Designing a minibinder against an HTH asnC-type domain-containing protein

The target was an HTH asnC-type domain-containing protein.

Target sequence: MKLDAYDRKILAALQRDGRLSNVQLAEEIGLSPSPCLRRVRMLEEAGVIRGYQANLDRDEVGLGLTVFVGVRVERHTDEHSEAFHRAVAALPEVISAFLVSGESDFLLQVVVPDLRAYDRFLTGSLLKLPGVSDIRSNFAIHTVKTPGALPLGHLPA

Starting minibinder sequence: SREGVARLDSLIEQFRQAVAQGAPPREINRLATQVFDLAGRILASLPEPTRKRLVEKLDRALALWKATPARWAAARARGESPSSQ

Computed backbone of the complex, before any changes:
């Protein structure tokens, strides 16, 4: 899908405040409400906008520890690889997971209340993942920047 | 390993002492980083009794780190000292 300058403005505004009314959004981006609404619907149908959800503060909801977990996996079959992916996808404590370059095969972002909860998760879930041969935990001891809006500056003006 | 466990125990104690003594923020941050870096390298491989013991110490160290103003402290800009008058 090709995105134009109005689409870029719509995306920026909605990333800032997903609860904007269509009238407010149209006013901000310089369209009348009807064409604004059509563009938003097109972005949703195309999957550019994947959905809307509340953005929670981890500390305020009691999730005070973030851990970046490097996982090394020995894969012997396609079934082992699929089993690992399904197992990781089923873990609510894992909020993202990537196949990465380097010494680990996967990098997981794990969010838990505290280090005791992490230990229970490590031994009860992570170490039981199919094919795991090594786990390295990198504790986020200081948050410098929280996840936020995606940058859109590469899109045409 | 036994060497890693002994070093982690030592680093945790050094960190606790640095906080109690009001050490400079750079030293407290360096020790915290060393504690959790070593913990992250060895914790998954430790037998349960040793792992549980260290997890309890690390949990307290993390709580202490979070409560410490030095966690956020940086030297004030342009030559100002953190020391009081």
């Amino acid at each position: 899908m090709k995105l134009d300058a109005y689409d870029r403005k719509i995306l920026a505004a909605l990333q800032r405040d997903g609860r904007l009314s269509n009238v407010q959004l149209a006013e901000e981006i310089g369209l009348s409400p009807s064409p604004c609404l059509r563009r938003v619907r097109m972005l949703e149908e195309a999957g550019v906008i994947r959905g809307y959800q509340a953005n929670l503060d981890r500390d305020e909801v009691g999730l005070g520890l973030t851990v970046f977990v490097g996982v090394r996996v020995e894969r012997h079959t396609d079934e082992h690889s699929e089993a690992f992916h399904r197992a990781v996808a089923a873990l609510p404590e894992v909020i993202s997971a990537f196949l990465v370059s380097g010494e680990s095969d996967f990098l997981l972002q794990v969010v838990v209340p505290d280090l005791r909860a992490y230990d229970r998760f490590l031994t009860g879930s992570l170490l039981k993942l199919p094919g795991v041969s090594d786990i390295r935990s990198n504790f986020a001891i200081h948050t410098v920047k929280t996840p936020g809006a995606l940058p859109l500056g590469h899109l045409p003006a | 390993s036994r060497e890693g466990v002994a070093r982690l125990d030592s680093l945790i104690e050094q960190f606790r002492q640095a906080v109690a003594q009001g050490a400079p923020p750079r030293e407290i941050n360096r020790l915290a980083t060393q504690v959790f870096d070593l913990a992250g390298r060895i914790l998954a491989s430790l037998p349960e009794p040793t792992r549980k013991r260290l997890v309890e110490k690390l949990d307290r160290a993390l709580a202490l780190w979070k409560a410490t103003p030095a966690r956020w402290a940086a030297a004030r800009a342009r030559g100002e000292s953190p020391s009081s008058q």

Every structure and every effect on binding described here came from computation, not from experiment.

Predicted affinity after A44R stood far below that of the running best, the starting design. A44, on the binder's second helix, had rested against the target's hydrophobic L122 and I135. With arginine there, the binder could not be placed reliably. A long, charged side chain probably found neither room nor a polar partner where a methyl group had fitted.

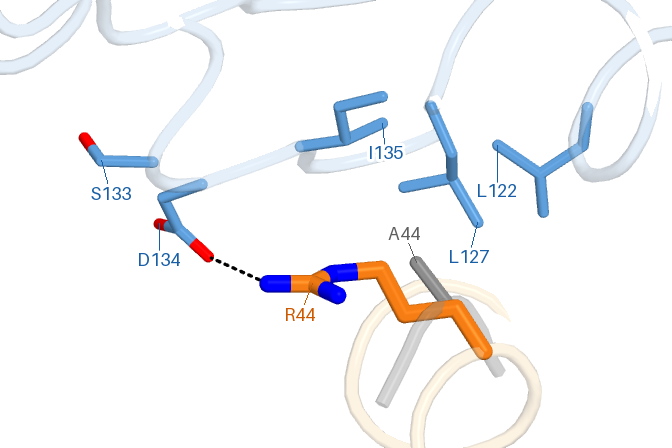
A44R near the target's L122 and I135, with the old side chain in gray, the new one in orange and target residues in blue. The close-ups each come from a single predicted structure, whose polar contacts are dashed; a bond that most other predictions lack is treated as absent in the text.

A32V/V55Y/E56R made predicted binding much weaker. On the second helix, V32 made fuller contact with the target's I141 than alanine had. On the third, V55 had nestled against the target's L115, R116 and D119, and tyrosine traded R116 for Y118. R56 gave up glutamate's salt bridge to R116 and found no lasting partner. The binder shifted, drawing its A44 off the target's I135 and its R51 off T123. The bulky ring may have displaced it, but the three replacements were not separated.

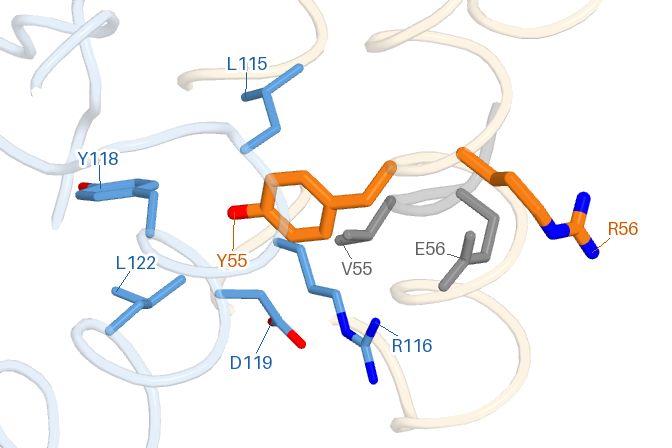
V55Y and E56R with the target's L115, R116, Y118 and D119.

In summary, R51K was a large predicted setback. R51, on the third helix, had formed a salt bridge with the target's D119 and leaned on T123. Lysine kept the bridge and hydrogen-bonded to T123, yet the binder moved, and its F36 and W65 lost interactions with the target's I141. Charge alone was evidently not enough, and arginine's reach and flat guanidinium group may have helped set the binder's orientation.

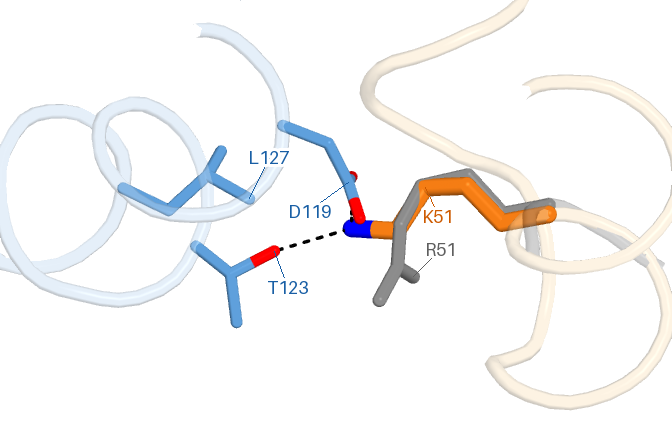
R51K with the target's D119 and T123.

With R51Q/W65V, the binder's modelled hold on the target loosened greatly, and no trustworthy complex emerged. Glutamine removed the charge that had paired with the target's D119. Further along the third helix, W65 had lain against the target's I141 and hydrogen-bonded to its backbone, a bond that valine's side chain cannot make. Either loss could have been responsible.

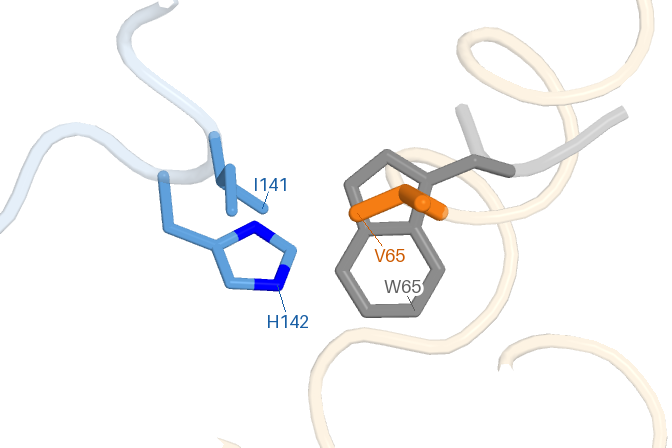
W65V with the target's I141 and H142.

E56I gave essentially no change in predicted binding. Isoleucine lost both the salt bridge and the side-chain contact with the target's R116, and gained nothing steady in return. That ion pair therefore seemed to contribute little, perhaps because the binder's D59 also paired with R116. The running best kept E56.

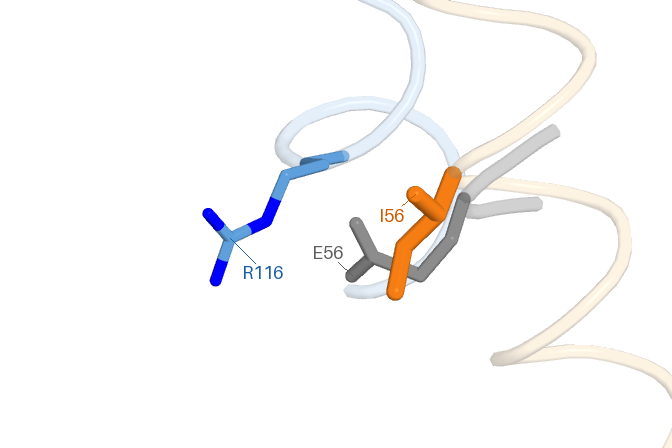
E56I beside the target's R116.

E56L was evaluated for its predicted effect on binding, and the call was neutral. Leucine only grazed the target's R116, where glutamate had formed an ion pair. A second hydrophobic replacement had thus neither helped nor hurt, supporting the view that position 56 was peripheral. It was not carried forward.

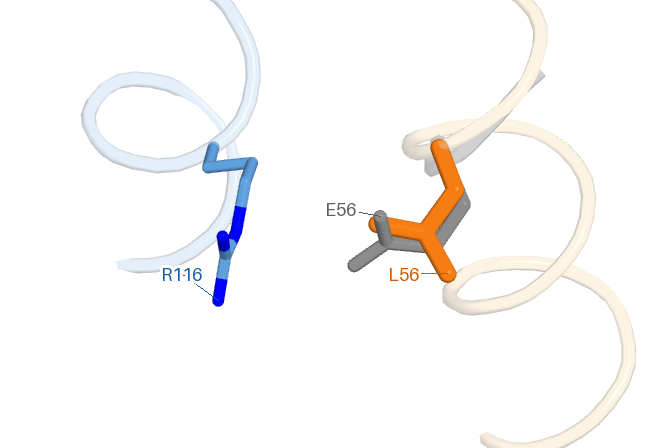
E56L beside the target's R116.

Computed affinity after R41E/V55N fell far below that of the running best, and the binder's placement became uncertain. R41, on the second helix, had lain along the target's R136, so glutamate might have seemed a natural partner. Asparagine, however, put a polar amide where valine had covered the target's L115 and parts of R116 and D119. Burying an amide without hydrogen-bond partners is costly, which made V55N a plausible but unproven cause.

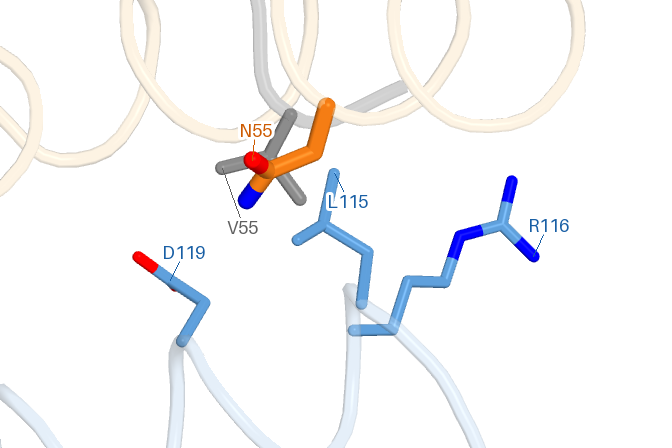
V55N with the target's L115, R116 and D119.

R41N/E56N/D59N made predicted binding weaker. N41 stayed against the target's R136 and added a hydrogen bond to it. On the third helix, N59 kept aspartate's contact with the target's L115 and its bond to that residue's backbone, while shedding an unfavorable approach to D114. But both salt bridges to R116 disappeared, with only a hydrogen bond from N56 in their place, and the binder's W65 lost its bond to the target's I141. Removing both acids may have cost more than removing one.

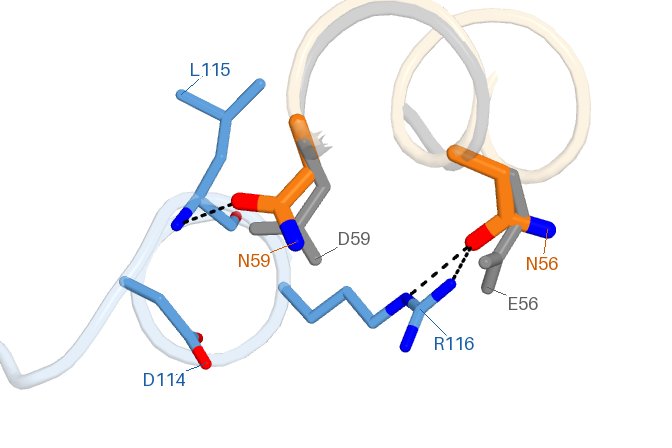
D59N and E56N with the target's D114, L115 and R116.

Overall, F36Y was a predicted setback. F36, on the second helix, had spanned the target's F139 and I141. Tyrosine retained only F139, the binder shifted, and its W65 no longer bonded to the backbone of I141. The added hydroxyl was probably hard to accommodate on this hydrophobic patch.

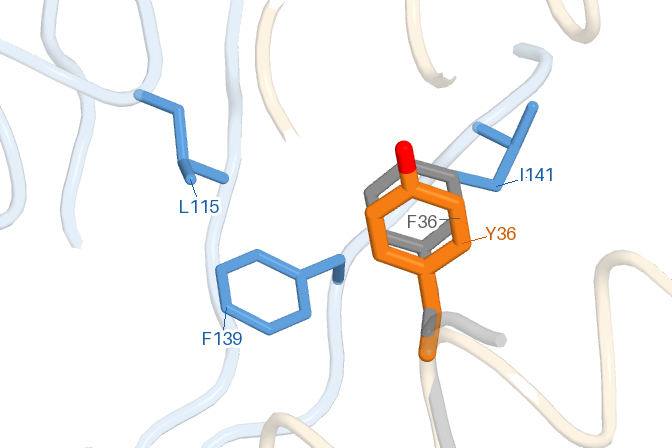
F36Y with the target's F139 and I141.

With F36P/L58K, the predicted grip on the target slackened sharply, leaving no dependable bound arrangement. Proline removed the ring that had covered the target's F139 and I141, and it tends to disrupt a helix. On the third helix, lysine introduced a charge where L58 had just brushed the target's L115. Either replacement could have disturbed the binder's fold as well as its interface.

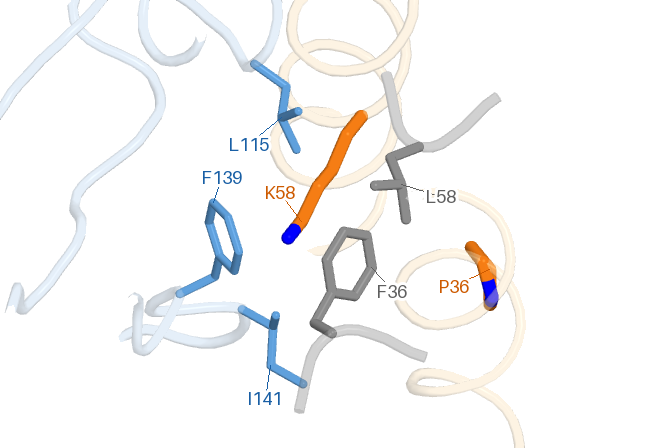
F36P and L58K, laid onto the earlier design's pose, with the target's L115, F139 and I141.

W65Y gave a better predicted binder. Tyrosine stayed against the target's I141 but lacked tryptophan's hydrogen bond to its backbone, while the binder's L62 gained contact with I141. The smaller ring may have let these hydrophobic side chains settle together. Since the hydrogen bond proved dispensable, its loss in earlier designs may have been more symptom than cause. This design became the running best.

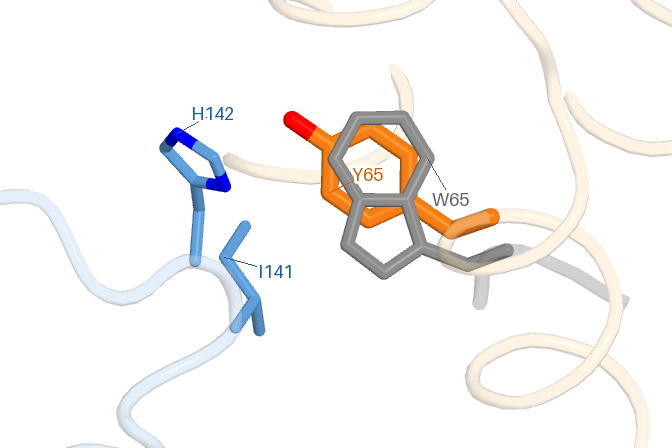
W65Y with the target's I141 and H142.

When R60E/P69R was evaluated, the predicted effect on binding was favorable. Both positions lay on the third helix, and neither had made lasting contact with the target. E60 still made none, whereas R69 reached the target's H142, lying against it and forming a hydrogen bond. That new contact was a likely contributor, although removing a helical proline or changing the surface charge could also have mattered. Both replacements were carried forward.

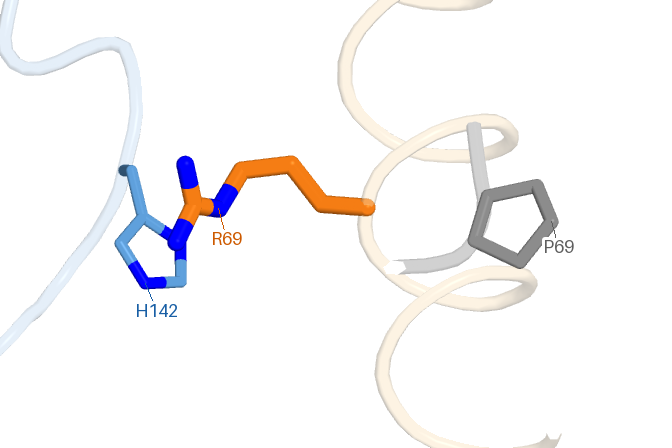
P69R beside the target's H142.

Predicted affinity after R51W/E56Q stood far below that of the running best. Tryptophan touched the target's D119 but lost arginine's salt bridge and its contact with T123, and Q56 let go of R116. The binder's K52 also lost its bridge to D119, and a new bond from its D59 to the backbone of the target's R116 did not compensate. Because position 56 had tolerated other uncharged residues, R51W was the likelier cause.

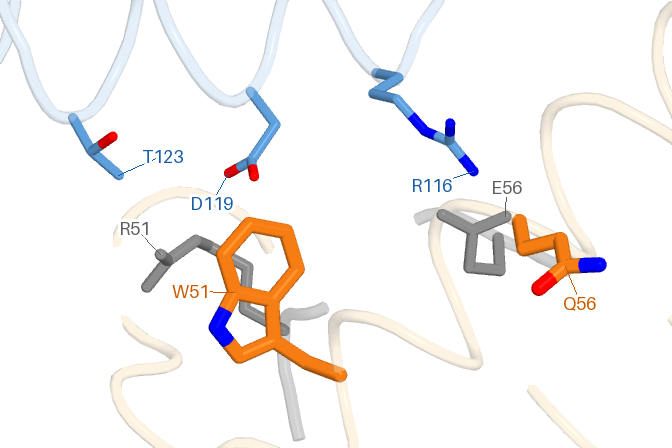
R51W and E56Q with the target's R116, D119 and T123.

R41S made predicted binding no different to speak of. Serine still touched the target's R136 despite being much shorter and uncharged. Arginine was apparently not needed here, which pointed suspicion further toward the other replacements in the earlier designs that altered this position. The running best retained R41.

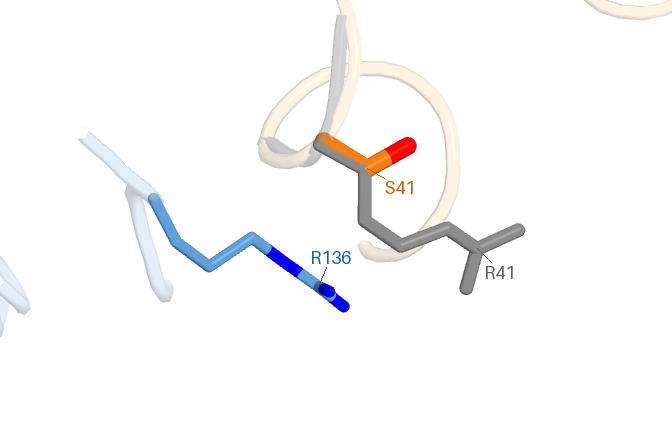
R41S beside the target's R136.

Taken together, R26E/D59Q/A63D was a predicted improvement. Positions 26, on the second helix, and 63, on the third, had no steady target contact before or after. Q59 kept the backbone hydrogen bond and the contact with the target's L115, and it exchanged the salt bridge to R116 for close packing against that residue. It also removed the like charge near the target's D114. Elsewhere, the binder's D37 gained a salt bridge with the target's R136.

The earlier design containing N59 had also relieved the repulsion, so that alone did not guarantee a gain. Here the longer glutamine still reached R116 and the binder kept E56, which may have made the difference. No replacement was tested alone, and all three entered the running best.

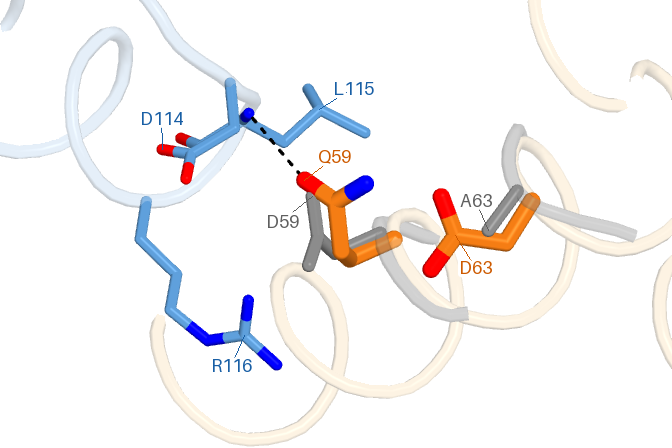
D59Q and A63D with the target's D114, L115 and R116.

With L62V, the computed hold on the target loosened. L62, on the third helix, had bridged the target's L115 and I141, and valine stayed in touch with neither. Although still hydrophobic, it was probably too short to fill the space, so leucine remained.

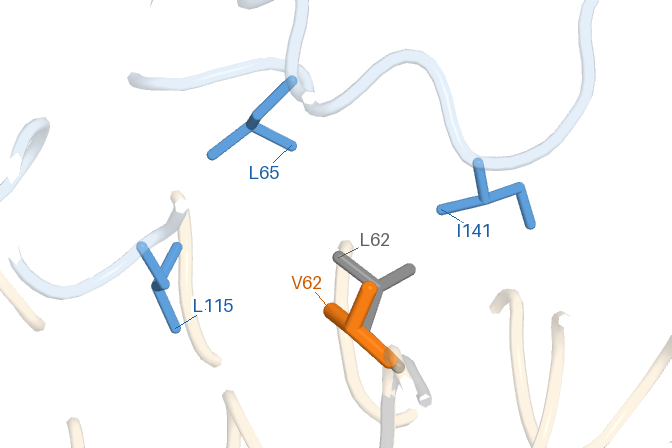
L62V with the target's L65, L115 and I141.

R69H brought no appreciable change in predicted binding. Histidine still lay against the target's H142 but lost arginine's hydrogen bond, suggesting that this bond added little as long as the side chains met. R69 was kept.

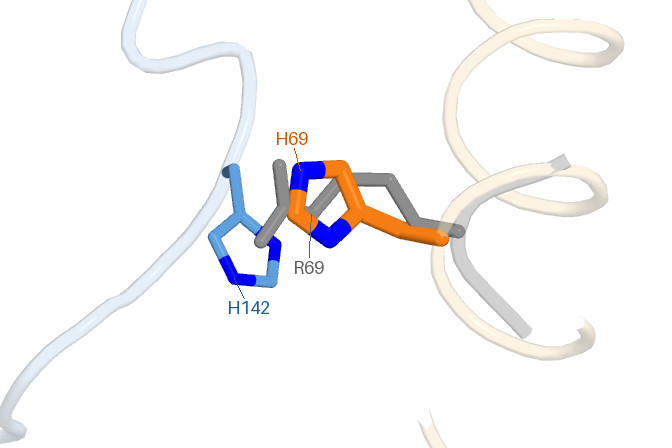
R69H beside the target's H142.

The best design overall carried R26E/D59Q/R60E/A63D/W65Y/P69R. It was predicted to bind far better than the starting design, with a confidently modelled interface.

Final sequence: SREGVARLDSLIEQFRQAVAQGAPPEEINRLATQVFDLAGRILASLPEPTRKRLVEKLQEALDLYKATRARWAAARARGESPSSQ

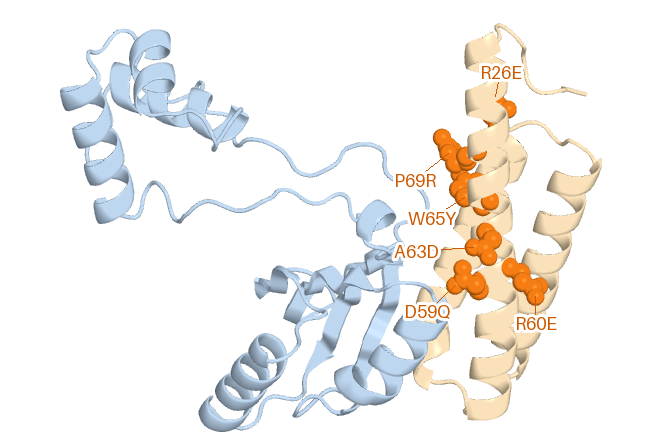
The final complex, with the target in pale blue, the binder in pale orange and the side chains that differ from the start as orange spheres.

The predictions favored a binder whose second and third helices covered the target's hydrophobic residues with closely fitted side chains. That meant phenylalanine at 36 against F139 and I141, a small alanine at 44 against L122 and I135, and leucine at 62 between L115 and I141. Tyrosine was preferred to tryptophan at 65. Valine at 55 also appeared well suited, although it was only replaced in combinations.

Among polar positions, the predictions favored arginine specifically at 51, facing the target's D119 and T123. Glutamine at 59, bonded to the backbone of the target's L115, and arginine or histidine at 69, beside H142, belonged to the best-predicted designs. The binder's G40 and K66 hydrogen-bonded to the backbones of the target's S137 and G64, and its D37 and K52 formed salt bridges, but none of these was varied. Positions 41 and 56 tolerated the single replacements tried.

The predictions argued against a long, charged residue at 44, a hydroxyl at 36, a shorter chain at 62 and even lysine at 51. More tentatively, they disfavored a bulky or polar residue at 55 and the removal of both acids facing the target's R116.